Side-chain edits in a minibinder designed against CheD

The target was the probable chemoreceptor glutamine deamidase CheD of Ferroacidibacillus organovorans: MVIVKVGMADAAVAHAPNVLRTLGLGSCVGIALYDPHVKVAGLSHIMLPSSVGHHDGNPAKYANTGVPHLLELMEREGARRSRIKAKIAGGAQMFHSAALPDVARVGPRNVEAVRAILHAAAIEIIAQEVGGSIGRTVELDAETGLYHIRTAMAPPYTV

The starting design was a 63-residue helical minibinder: MSRRRYSLAEILRDPDVVVIFEAYLWVRRPGVEEEAREALEEALSKLTPEQRELYEQLRRELQ

Modelled complex:
Amino acid sequence: MVIVKVGMADAAVAHAPNVLRTLGLGSCVGIALYDPHVKVAGLSHIMLPSSVGHHDGNPAKYANTGVPHLLELMEREGARRSRIKAKIAGGAQMFHSAALPDVARVGPRNVEAVRAILHAAAIEIIAQEVGGSIGRTVELDAETGLYHIRTAMAPPYTV
Amino acid sequence: MSRRRYSLAEILRDPDVVVIFEAYLWVRRPGVEEEAREALEEALSKLTPEQRELYEQLRRELQ
């Protein structure tokens, strides 16, 4: 069993019995995709809702490009889109100010964008642990498809 | 280089800076793993010099 670390604005795929982990989900969203037939798991740590107007060449950074990118990586490892289900976590609003402009409300915008791109890809979201004002650490277990969620405020739990 | 003073509105319009600052707020909490602090440093290394100045000003003013 190997823990595969996924950094901010990055994505990775793992086979059973390996585990994917990403930390620091404040307003970012951890997108967990899983094909239970071949036990292929994908985890993406997106930072921003849309790549439009950004030219850094990193599809994993944005919700709209991050989901297609992760699907492509998973397909290379034998996954089929028709079998993949999604679980998502993150999208908190941790910084509050009365002067906060709409563009800086990144958490809610990320959640909305992730839901939209998964819907457009016909991928069912079977669990959502989003919003609030707390940071999260997540692990996706490629053996089981379980999504383990840890915060500072409560015991860890699984979806 | 120079420590330019930015308005809060200028800082908050850069969503990369806001996202990374939220990670900074998180890693300050008790019980956060050392690996999380390392992840923050990696994210900071990817900021442009201008973005780093925005981040540093925000961190100083909100401590």

The site consisted mostly of target loops, with hydrophobic side chains (M8, M47, M94, F95) near the polar S27 and the glycines G24 and G135. Binder helix 2 supplied most of the contacts. All structures and binding effects were model predictions, and experiments might show otherwise. Each variant carried edits to the baseline, the best binder up to that point, and was compared with it.

In the L12K/V18A/E33L variant, the binder's predicted hold on the target was weaker. L12 in helix 1 had rested against target F95, L100 and P101, V18 in helix 2 had grazed target A104, and loop residue E33 had formed a salt bridge with target R150. The variant could not be placed reliably, so its new contacts were unknown.

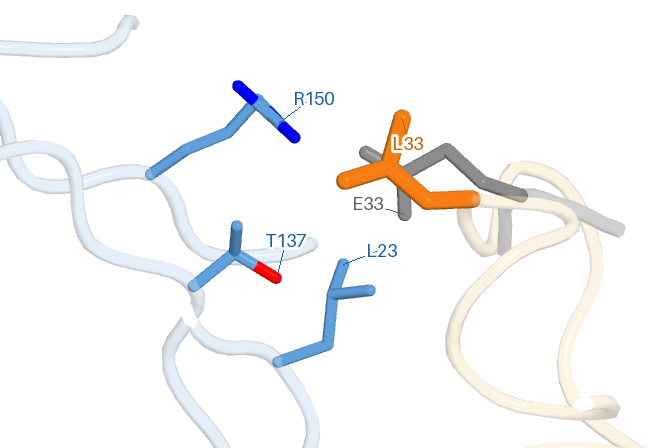
E33L overlaid on the earlier pose near target L23, T137 and R150, with the old side chain gray, the new one orange and target residues blue. Each close-up shows one of several predicted models, with close polar atoms joined by dashes; a bond that most other predictions lack is treated as absent in the text.

The A43I/L58R variant was expected to bind more weakly than the baseline. A43 in helix 3 had sat against target M8, and L58 in helix 4 had brushed target F95. No dependable pose emerged, but crowding at the methionine or charge near the aromatic ring could have been responsible.

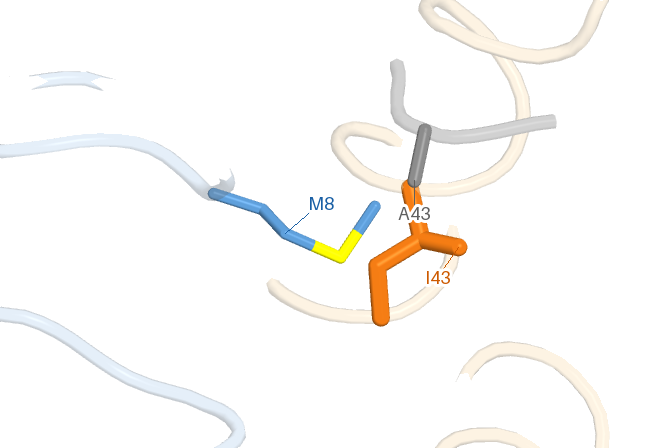
A43I beside target M8.

After D16I/V19S/A43V, the binder showed a large loss in predicted affinity, and its placement was uncertain. In helix 2, the edits removed the charge that paired D16 with target K61 and the nonpolar side chain that V19 set against target M47 and V106. They also added bulk beside target M8, so several causes were plausible.

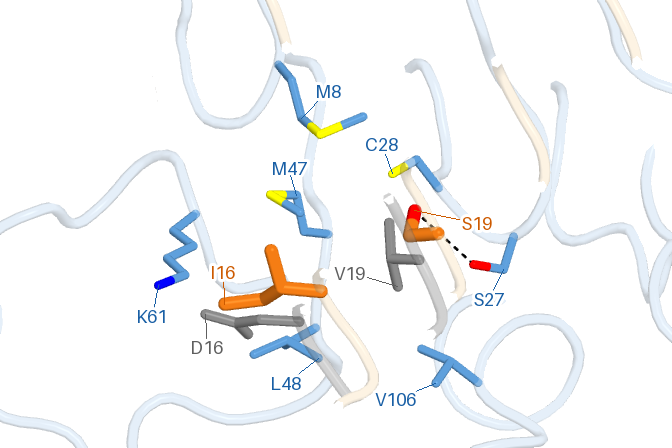
V19S and D16I with target M47, L48, K61 and V106.

F21E/L62N was of interest because it greatly impaired modelled binding. F21 in helix 2 and L62 in helix 4 had both lain against target F95. Polar replacements probably deprived that ring of its hydrophobic cover, although there was no trustworthy pose to confirm this.

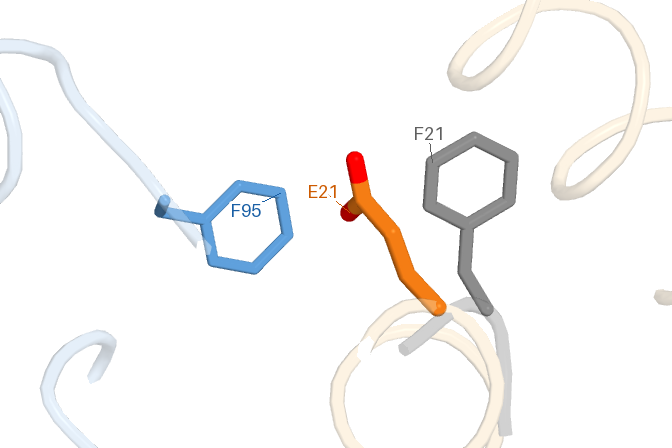
F21E beside target F95.

With L12K/L58F, the computed hold on the target was weaker and the binding geometry unresolved. Both variants containing L12K had now lost ground, suggesting that lysine suited the nonpolar patch at target F95, L100 and P101 poorly. Neither isolated that edit.

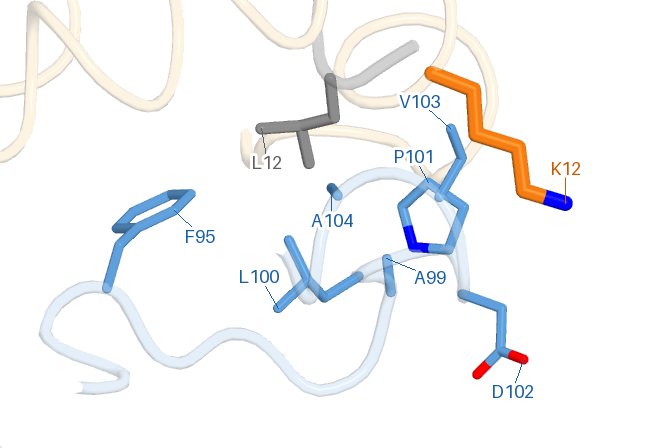
L12K overlaid on the earlier pose near target F95, L100 and P101.

The I20F/F21Y variant was expected to bind about as tightly as the baseline. In helix 2, F20 kept the contact with target M47 and reached M8, while Y21 stayed against target F95, apparently because it preserved an aromatic ring. Contacts gained elsewhere, including binder V18 with target A104 and binder L25 with target M94, brought no net advantage.

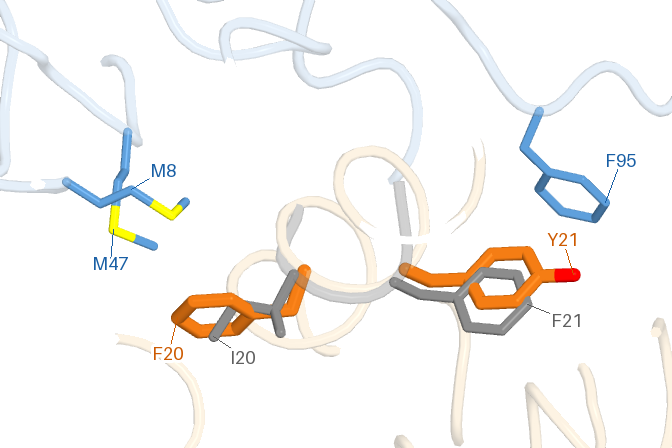
I20F and F21Y with target M8, M47 and F95.

After L8E/W26Y, predicted affinity was roughly level with the baseline. In helix 1, E8 turned a marginal contact with target S97 into a hydrogen bond. In helix 2, Y26 remained over target G24 and G135 but exchanged packing against M94 for a hydrogen bond to T137. These changes may have offset one another.

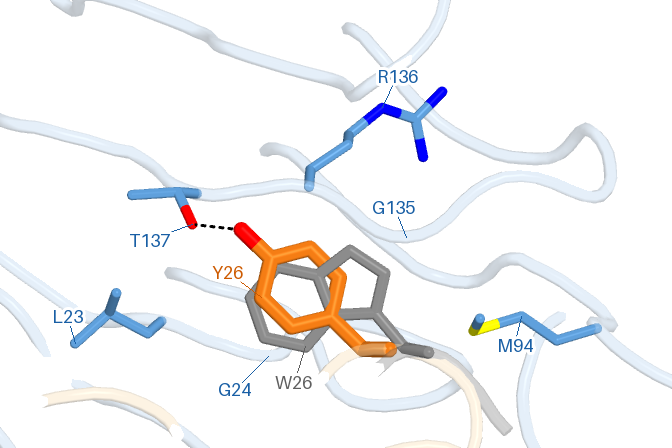
W26Y with target G24, M94, G135 and T137.

W26H/E33V was of interest because it scarcely moved modelled binding. H26 retained only target G135 among the tryptophan's partners, and V33 gave up the salt bridge to target R150, while binder A39 met target L23. Neither the large indole ring nor that charge pair appeared essential.

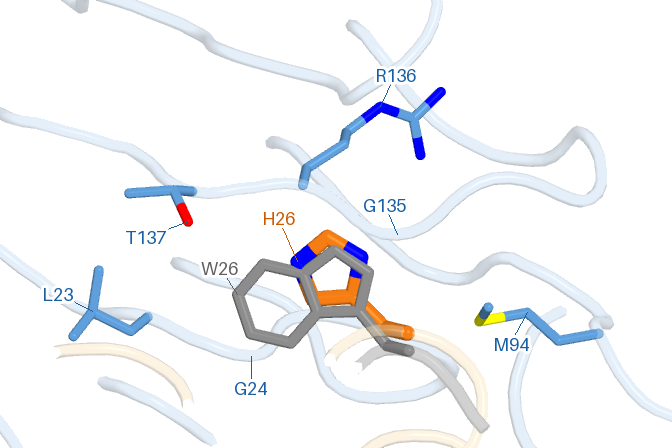
W26H with target G24, M94 and G135.

In the V19T/E22Y variant, the predicted hold was far weaker, and no reliable complex was obtained. E22 in helix 2 had hydrogen-bonded to target S27 and the M94 backbone, a role that a bulky tyrosine probably could not fill. The hydroxyl of T19 may also have been unwelcome beside target M47 and V106.

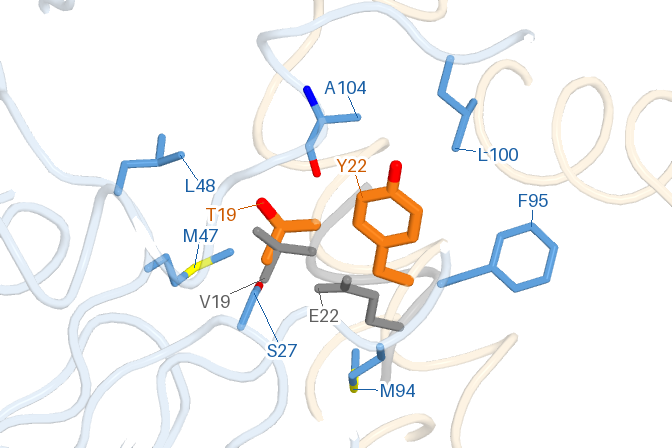
E22Y and V19T with target S27, M47, M94 and F95.

The R13H/E33S variant was expected to bind about as well as the baseline, which was still the starting design. In helix 1, R13 had only skimmed target V103, whereas H13 lay against both P101 and V103. S33 made no lasting contact, again suggesting that the bridge to target R150 was dispensable.

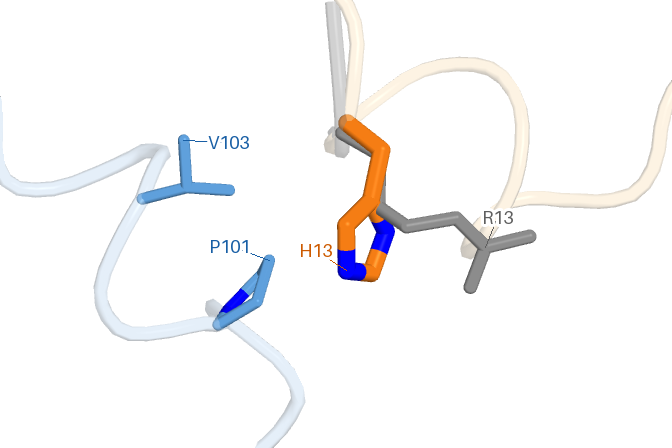
R13H with target P101 and V103.

After I20L/W26V, the binder showed a large gain in predicted affinity, and this variant became the baseline. L20 kept target M47 and added M8, while V26 kept target M94 and G135 but lost G24. Binder V18 and L25 gained packing against target A104 and M94, respectively. The same additions had appeared with I20F/F21Y without benefit, so contacts alone did not explain the gain. A compact valine may have fitted the glycine-rich surface better, but its effect could not be separated from that of L20.

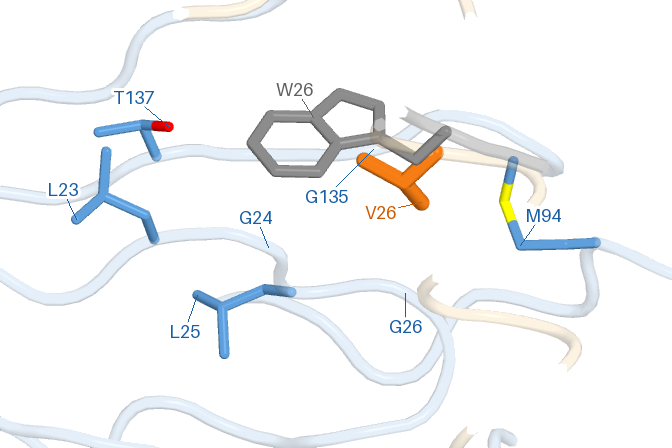
W26V with target G24, G26, M94 and G135.

L12Y/E33A/A43V merited attention because it severely impaired modelled binding, leaving no credible pose. It enlarged the residues facing target L100 and M8 and removed the bridge to target R150. Since loss of that bridge had been tolerated before, added bulk at binder position 12 or 43 was the likelier cause.

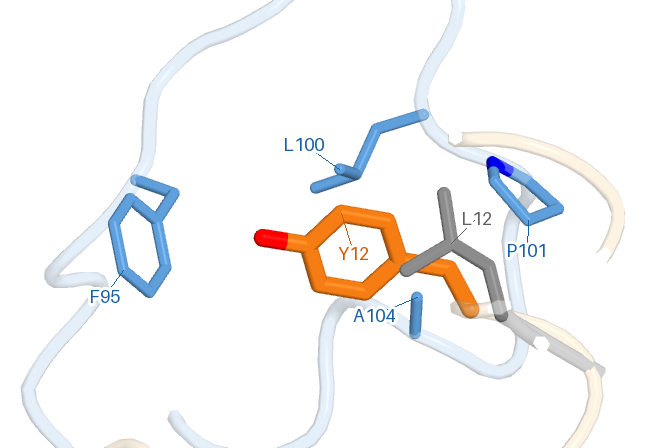
L12Y with target F95, L100, P101 and A104.

In the G31P/E33D variant, the computed hold was essentially unchanged, and the edits were not kept. Binder loop position 31 made no stable contact as either residue. The shorter D33 exchanged the salt bridge for glancing contacts with target L23 and R150.

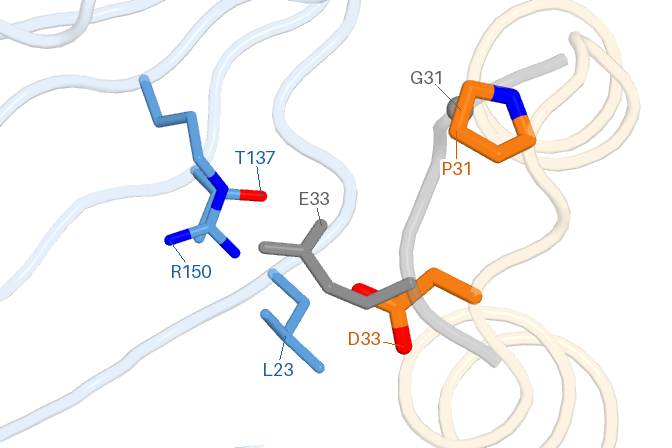
E33D and G31P with target L23, T137 and R150.

The P30A/E33D variant was expected to bind more tightly, and it became the baseline. A30 in helix 2 lost proline's faint contact with target A152, and D33 left target R150 and merely grazed L23. Binder A23 and V26 settled against target M8 and G24, respectively, although binder E22 lost a hydrogen bond to the target F95 backbone. Because E33D had brought no gain alongside G31P, removing the proline may have helped helix 2 to seat, but P30A was never tested alone.

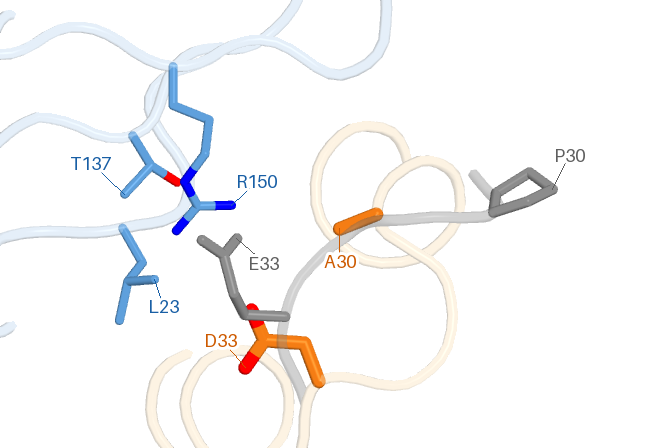
E33D and P30A with target L23, T137 and R150.

After V19T/E22S/V26W, the binder showed a large loss in computed affinity. T19 kept target M47 but lost V106, and the restored W26 covered target G24 and G135 without M94. S22 still touched target M94 but no longer hydrogen-bonded to its backbone or to S27. Helix 2 thus gave up both polar and nonpolar contacts, either of which could have mattered.

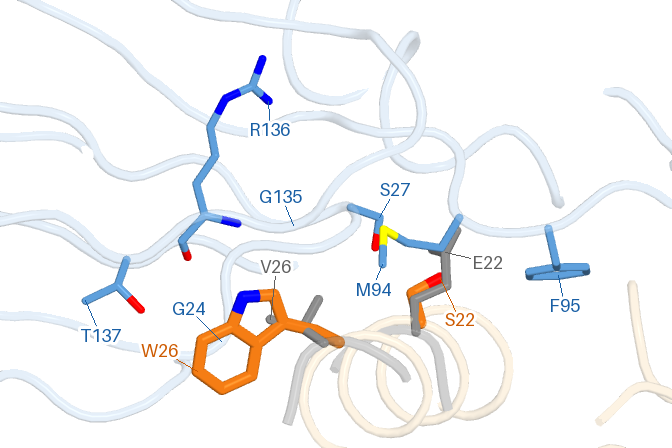
V26W and E22S with target G24, S27, M94 and G135.

L12Y/A23L/L62M deserved a look because it greatly weakened predicted binding. Y12 added target A104 to its partners, L23 in helix 2 reached target G24 as well as M8, and M62 stayed on target F95. However, binder L20, V26 and A43 lost target M47, G24 and M8, respectively. The larger side chains may have propped the interface apart.

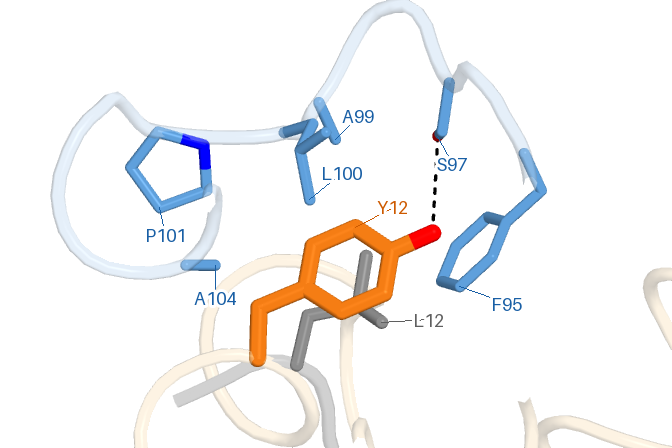
L12Y with target F95, L100, P101 and A104.

In the D14M/E22D/A39E variant, the predicted hold was stronger, and the edits were kept. D22 retained the hydrogen bond to target S27 and now packed against it as well as M94, while giving up the M94 backbone bond and the F95 contact. Loop residue M14, like D14, had no steady partner, and E39 in helix 3 came within faint reach of target G7 and M8. Binder R13, V18 and V19 gained target V103, V106 and L48, respectively, while binder P15 left target L48. The shorter acid may have allowed closer seating, although no edit was isolated.

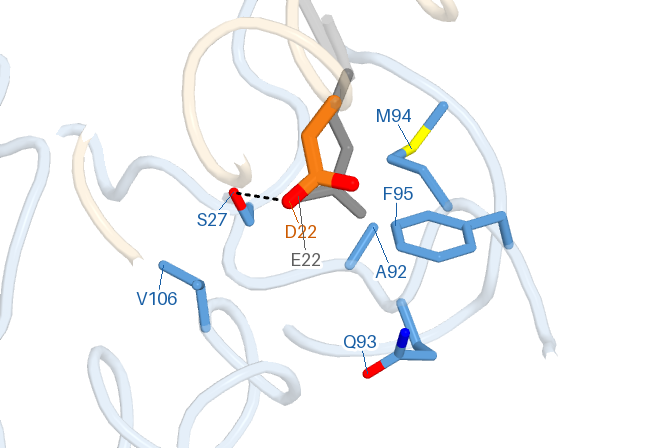
E22D with target S27, M94, F95 and V106.

The best design carried D14M, I20L, E22D, W26V, P30A, E33D and A39E, and was predicted to bind far better than the start: MSRRRYSLAEILRMPDVVVLFDAYLVVRRAGVDEEAREELEEALSKLTPEQRELYEQLRRELQ

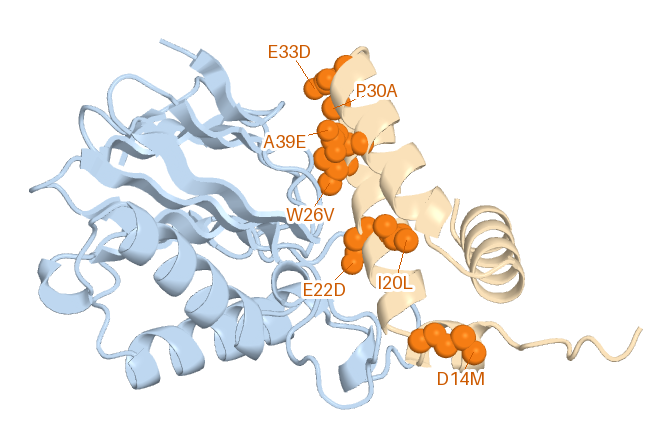
The final complex, with the target pale blue, the binder pale orange and side chains that differ from the start as orange spheres.

Overall, the predictions favored a closely fitting, mostly hydrophobic helix 2, although the combined edits left each preference an inference. Binder V19 and L20 covered target M47, a compact V26 lay over target G24, M94 and G135, and an acid at position 22 hydrogen-bonded to target S27. Target F95 was best surrounded by binder L12, L25, L62 and an aromatic residue at 21, and target M8 by alanines at 23 and 43. Binder E35 paired with target K5 and R21 but was never varied, whereas the bridge from position 33 was expendable. The predictions disfavored variants with lysine or tyrosine at 12, polar residues at 19, glutamate at 21 together with asparagine at 62, no acid at 22, or added bulk at 23 or 43.